Side-chain changes in a minibinder against a Planctomycetota BFN domain-containing protein

A binder that lies along an exposed β-strand has to satisfy backbone hydrogen bonds while fitting its side chains among greasy and charged neighbours. This is the problem posed by the target, a BFN domain-containing protein from Planctomycetota, to an 87-residue minibinder. All structures and binding effects described here are computed, and none is measured.

Target sequence: MSVQVELSRIYIREMSDIQIIELTELEGDRRFPIVIGLPEAFAIERRLKGIDIARPQTHDLLSSILTTLGGRFERIEINDLQSGTFFAALVITHDEQEIRIDSRPSDAIALGVANNVPIFVSDHVIEEASADDSLLGTMDDEGVGDPFVENDDFETGE

Starting binder: QSRRVLVLRIPAEYADVITLEDIDEIFAEVRERFGEEALDELQDILRMIGIDGLAPVYESPDVPEDVREAARFFAERLRERAAARRQ

This is the structural model for those sequences.
């Protein structure tokens, strides 16, 4: 089973390569953060705000490729959390077929925000992600924050 | 969905020390002290101008007094929590 969530906050941390988005249950009070990269955070913000740009950037190009080929974004499914890394599927319809494409949640959200694409989270994912009392954004969608490695992984380490 | 997303630019001086829970707790304090309407208006302001823009808000006579006080309170509490965590 899954629950519907929405993007509720973007935290842009100055002088940091690591940013945070917050997802909140539509019909409940659970919420969880995802640590994402600066390019993805800017893409989400820019596309959310409808800011005009002279040349398409990567997420604009991806959206154009999909629509030019006759596809539609149907939904985002955040379907797994493995070793502190979130996994998602971008679900599209093309030629009357439902196609599921593996994606980072940040990329799927950047593609979907301009069109209010609904976001779903599997029950086991939101249960694990929302239960952490640390309240820190320690879970990401890039897979570089291994907790057993001594490093400065909140900075440029991705 | 998209027009209700709160975008918070966290200044560099706070970025390594202020948590998501700090933000939520300060919002809860604003709600408790100034009411839900003042909190809603503060959050709308933050969506438009971010944390760095709050000083012009609480110094402006065009802004209702309860909203000015809420914005000042938020800015002060954020600064206090950042200072406490550096110790």
């Amino acid at each position: 089973m899954s629950v519907q969530v929405e993007l509720s906050r973007i935290y842009i941390r100055e002088m940091s390569d690591i940013q945070i988005i917050e997802l909140t249950e539509l019909e409940g009070d659970r919420r969880f953060p995802i640590v994402i990269g600066l390019p993805e955070a800017f893409a989400i913000e820019r596309r959310l705000k409808g800011i005009d740009i002279a040349r398409p950037q990567t997420h604009d190009l991806l959206s154009s490729i999909l629509t030019t080929l006759g596809g539609r974004f149907e939904r985002i499914e955040i379907n797994d959390l493995q070793s502190g890394t979130f996994f998602a599927a971008l679900v599209i319809t093309h030629d009357e077929q439902e196609i599921r494409i593996d994606s980072r949640p940040s990329d799927a959200i950047a593609l979907g925000v301009a069109n209010n694409v609904p976001i779903f989270v599997s029950d086991h994912v939101i249960e694990e992600a929302s239960a952490d009392d640390s309240l820190l954004g320690t879970m990401d969608d890039e897979g570089v924050g291994d907790p057993f490695v001594e490093n400065d992984d909140f900075e440029t380490g991705e | 969905q998209s027009r209700r997303v709160l975008v918070l630019r966290i200044p560099a001086e706070y970025a390594d020390v202020i948590t998501l829970e700090d933000i939520d707790e300060i919002f809860a304090e604003v709600r408790e002290r100034f009411g839900e309407e003042a909190l809603d208006e503060l959050q709308d302001i933050l969506r438009m101008i971010g944390i760095d823009g709050l000083a012009p808000v609480y110094e402006s006579p065009d802004v209702p007094e309860d909203v000015r006080e809420a914005a000042r309170f938020f800015a002060e509490r954020l600064r206090e929590r950042a200072a406490a965590r550096r110790q």

At the start, binder residues 6 to 10 form a strand that pairs with the target backbone from Ser8 to Glu14. The following loop meets target Arg13, and the binder's first helix lies against target Arg9, Tyr11, Arg31 and Pro33. Each design alters the reference, meaning the best binder so far, and is compared with it.

The first design changes binder Ile23 to Trp, in the first helix, and computed binding goes up. Isoleucine only grazes target Arg9 and Tyr11, whereas tryptophan rests against Tyr11. The larger ring probably spans a gap that the shorter side chain leaves open. This design becomes the reference.

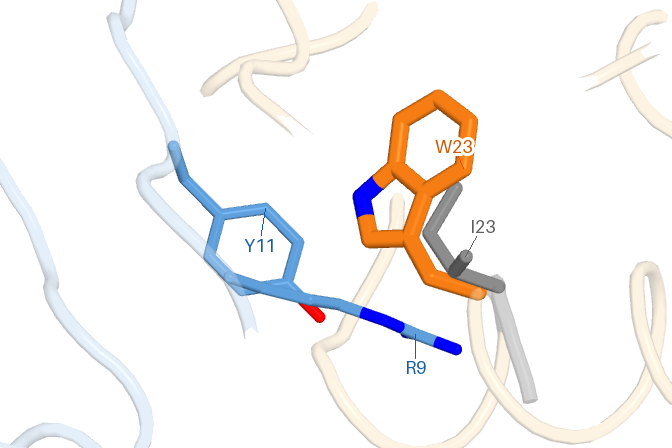
Ile23 to Trp beside target Arg9 and Tyr11, with the old side chain gray, the new one orange and target residues blue. These views use one predicted model apiece and draw its polar contacts as dashes; the text counts only contacts that most of the models share.

With Ile10 to His in the binder strand and Leu20 to Ala in the first helix, computed binding goes down sharply. Both original residues touch target Tyr11, Ile10 also meeting Arg13 and Leu20 meeting Pro33. The variant has no reliable placement on the target. Loss of nonpolar cover around Tyr11 may be responsible, but the two changes cannot be separated.

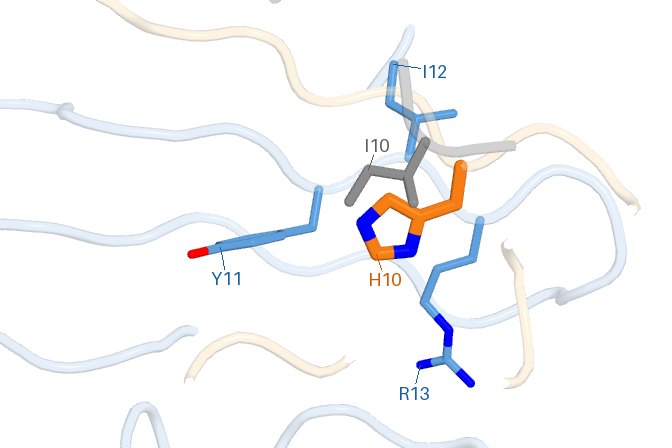
Ile10 to His, with target Tyr11, Ile12 and Arg13.

Computed binding goes down when Val7 to Ala, in the binder strand, accompanies Asp52 to Glu, in the third helix. Alanine still touches target Ile10 and Glu45, though with less surface to offer, and glutamate leaves a negative charge near target Glu14, as aspartate does. A new contact between binder Leu20 and target Leu136 does not make up the difference.

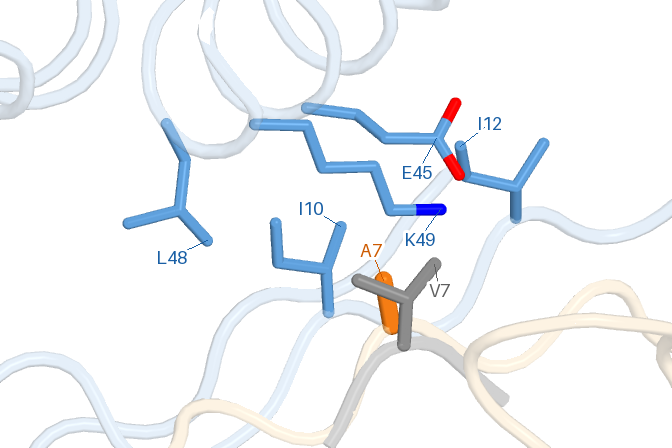
Val7 to Ala, with target Ile10, Ile12, Glu45, Leu48 and Lys49.

Pairing Ile10 to Glu with Asp24 to Met, in the binder's first helix, sends computed binding far down. No dependable complex is predicted. Glutamate puts a charge where isoleucine lies on target Tyr11, while methionine cannot make the aspartate's salt bridges to target Arg9 and Arg31. Either could contribute.

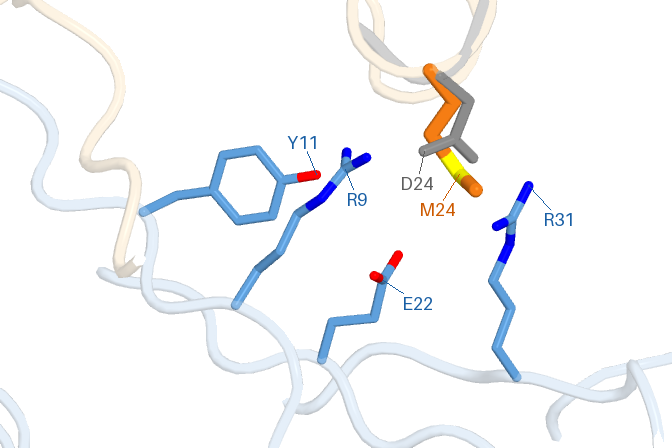
Asp24 to Met, overlaid on the earlier design's pose, with target Arg9, Tyr11, Glu22 and Arg31.

For Leu8 to Lys, in the middle of the binder strand, computed binding goes down steeply. Leucine lies against target Tyr11 while its backbone bonds to target Ile10 and Ile12. With lysine the binding mode becomes uncertain, which suggests that this spot accommodates a charged group poorly.

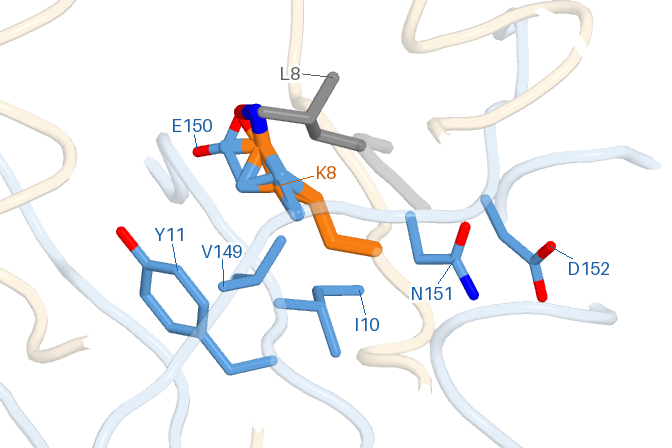
Leu8 to Lys, with target Ile10, Tyr11 and Val149 to Asp152.

The next design combines Gln1 to Met, at the binder's N terminus, with Leu8 to Phe, and computed binding goes down by a wide margin. Glutamine just brushes target Glu6 and Asn116, and methionine makes no lasting contact. Phenylalanine keeps leucine's backbone bonds and its contact with target Tyr11. The ring may fit poorly, but the contacts do not explain the loss or assign it to either change.

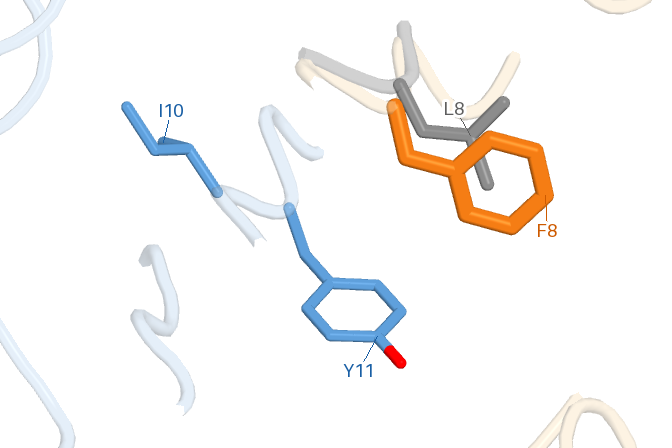
Leu8 to Phe, with target Ile10 and Tyr11.

Changing binder Val7 to Tyr makes computed binding go down. Tyrosine keeps the contacts with target Ile10 and Glu45 and also reaches Ile12, so touching more of the target is not enough. Valine's compact, β-branched shape may better suit this space between the target's strand and helix.

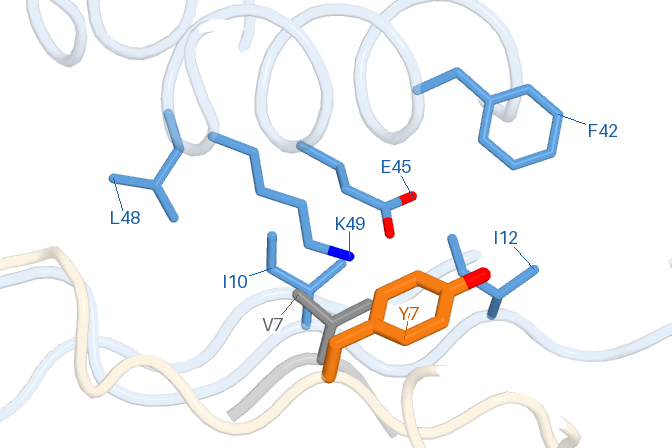
Val7 to Tyr, with target Ile10, Ile12, Phe42, Glu45, Leu48 and Lys49.

Computed binding also goes down with binder Ile10 to Tyr. The backbone bonds to target Ile12 and Glu14 survive, and the ring touches Ile12 as well as Tyr11 and Arg13. No contact is lost, so a poorer fit of the flat ring is only a possible explanation.

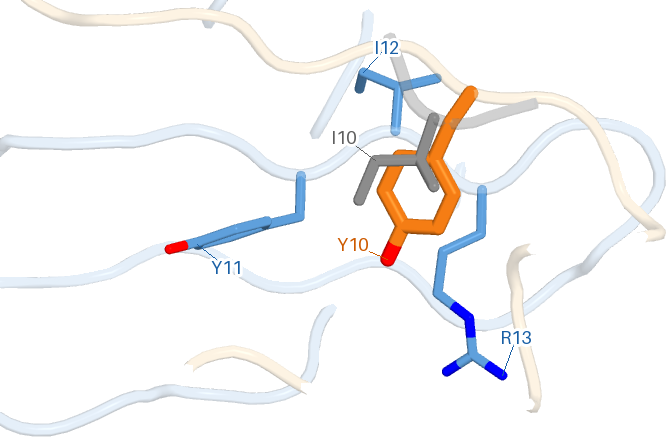
Ile10 to Tyr, with target Tyr11, Ile12 and Arg13.

When binder Ile10 to Trp is tried, computed binding goes a long way down. Tryptophan still lies on target Tyr11 and Arg13, but the backbone bond to Glu14 disappears, and binder Ala12 loses touch with target Met15. The bulky ring appears to pry the end of the strand away.

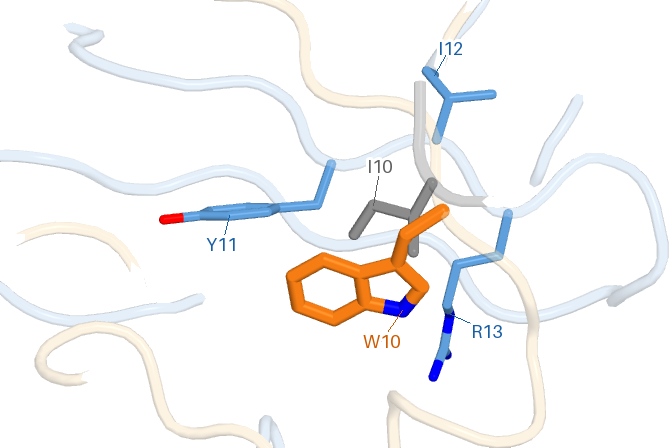
Ile10 to Trp, with target Tyr11, Ile12 and Arg13.

Two changes in binder loops, Ser2 to Leu and Ala15 to Gln, together take computed binding down. Leucine adds target Val113 to serine's contact with Leu48. Glutamine stays against target Arg13 but trades alanine's backbone hydrogen bond to that residue for a bond to the Glu14 backbone. Binder Ala12 also leaves target Met15, so a shift of this loop may outweigh the gains.

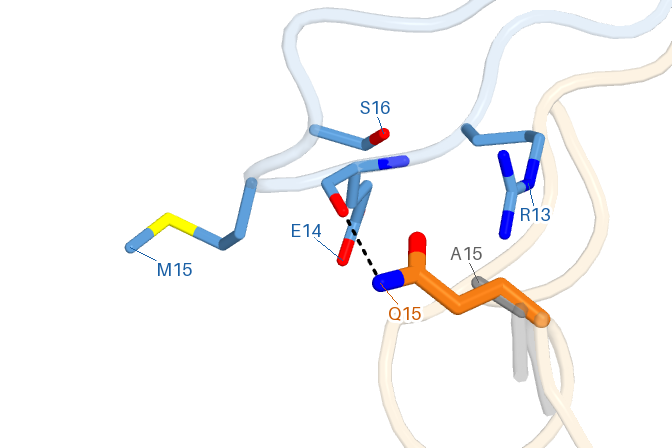
Ala15 to Gln, with target Arg13, Glu14, Met15 and Ser16.

Binder Leu20 to Val leaves computed binding about the same. Valine preserves the contacts with target Tyr11 and Pro33 and also touches target Ile20. A somewhat smaller aliphatic residue seems to cover this patch adequately, and the reference keeps leucine.

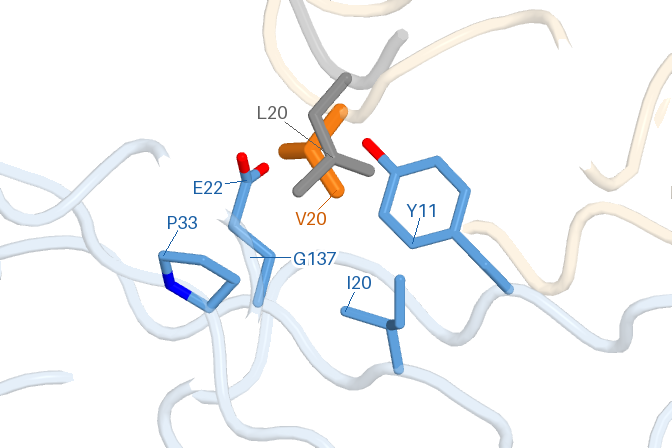
Leu20 to Val, with target Tyr11, Ile20, Glu22, Pro33 and Gly137.

With Arg4 to Gln and Pro11 to Gly, in the loops flanking the binder strand, computed binding goes down heavily. Before and after, these positions only skim target Ser8 and Glu14, respectively. Nearby, however, binder Ile10 loses target Arg13 and binder Ala12 loses target Met15. Glycine may loosen a loop that proline holds in shape, although neither change is tested alone.

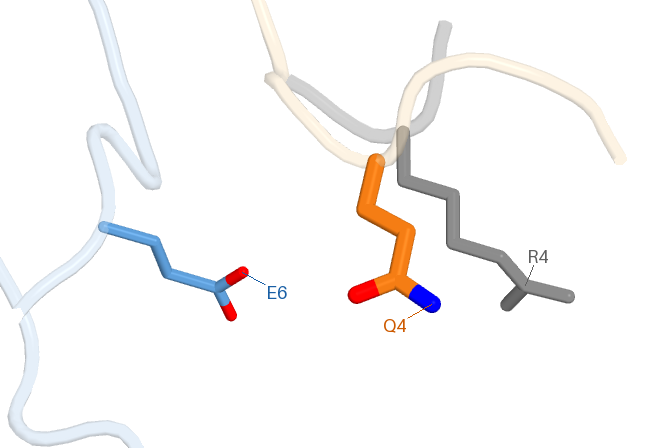
Arg4 to Gln, with target Glu6.

A large drop in computed binding follows binder Leu8 to Gln. The backbone bonds to target Ile10 and Ile12 remain, as does the contact with Tyr11. The likely cost is placing a polar amide, which must shed water, where leucine supplies hydrocarbon.

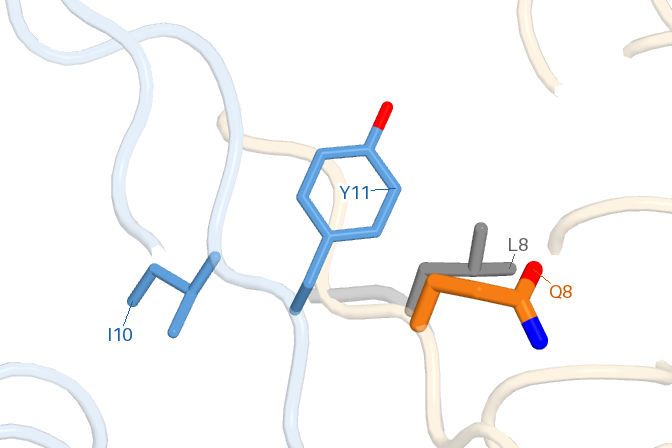
Leu8 to Gln, with target Ile10 and Tyr11.

Binder Ile10 to Asn drives computed binding far down. Isoleucine's seat on target Tyr11 and Arg13 gives way to an uncertain binding mode. Asparagine is similar in size but polar and less inclined to form a strand, and both properties may matter.

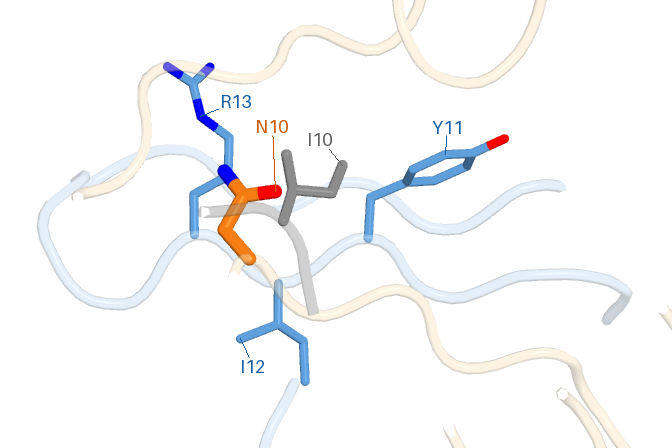
Ile10 to Asn, with target Tyr11, Ile12 and Arg13.

In the design with binder Leu20 to Phe, computed binding goes down. The ring retains target Tyr11 and Pro33 and extends to Ile20 and Leu136. Since valine is tolerated here, the patch may prefer a modest aliphatic group, though the contacts themselves show no defect.

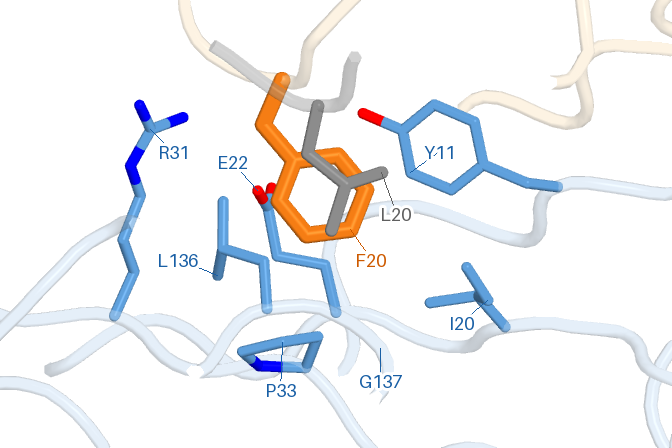
Leu20 to Phe, with target Tyr11, Ile20, Glu22, Arg31, Pro33 and Leu136.

Computed binding goes down sharply for binder Leu8 to Arg. The prediction no longer settles on a placement, where leucine supports strand pairing beside target Tyr11. Together with lysine and glutamine, this points to a need for a nonpolar side chain.

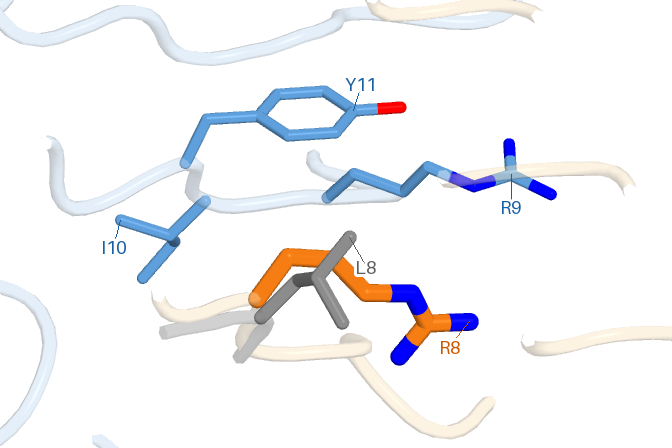
Leu8 to Arg, with target Arg9, Ile10 and Tyr11.

With Val5 to Thr, just before the binder strand, and Asp24 to Tyr, computed binding goes up. Threonine keeps valine's contacts with target Leu7, Arg9, Ile10 and Leu48 and adds a hydrogen bond to the Leu7 backbone. Aspartate forms salt bridges with target Arg9 and Arg31 but sits near the like charge of Glu22. Tyrosine gives up those bridges, hydrogen bonds to Glu22 and lies against Glu22 and Arg31. Either change could account for the gain, and both enter the reference.

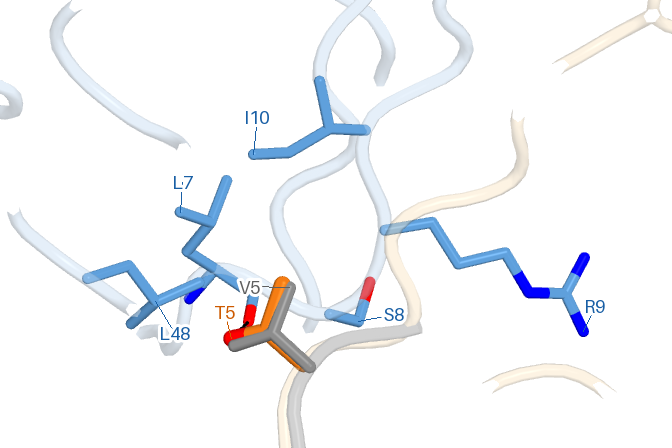
Val5 to Thr, with target Leu7, Ser8, Arg9, Ile10 and Leu48.

The best design overall therefore carries Val5 to Thr, Ile23 to Trp and Asp24 to Tyr. Its computed binding is far above that of the starting binder, and its interface is predicted with confidence.

Final binder: QSRRTLVLRIPAEYADVITLEDWYEIFAEVRERFGEEALDELQDILRMIGIDGLAPVYESPDVPEDVREAARFFAERLRERAAARRQ

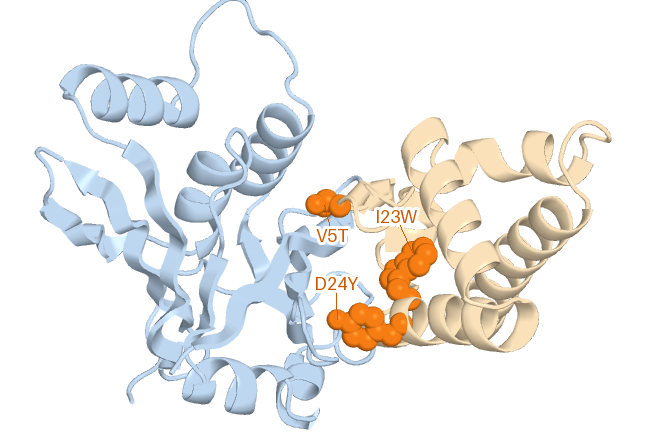
The final complex, with the target pale blue, the binder pale orange and the side chains that differ from the start as orange spheres.

For this target, the predictions favor a binder strand paired with the backbone from Ser8 to Glu14, together with nonpolar cover for target Tyr11. Binder Leu8 and Ile10 are central to both. Polar or charged residues are best avoided at these positions, and no design with an aromatic ring at either matches the original. Binder position 7 does best with valine, position 20 accepts leucine or valine but does less well with phenylalanine, and position 23 is where a large ring helps.

Around this core, the predictions favor Thr5 and Tyr24 as a pair, offering hydrogen bonds to the target's Leu7 backbone and Glu22 side chain. The final model also has salt bridges from binder Arg3, Arg9 and Asp16 to target Glu6, Glu45 and Arg13, respectively, though their value is untested. The binder loop containing Pro11 and Ala15 is more safely left intact, since every design that breaks the contact between binder Ala12 and target Met15 has lower computed binding.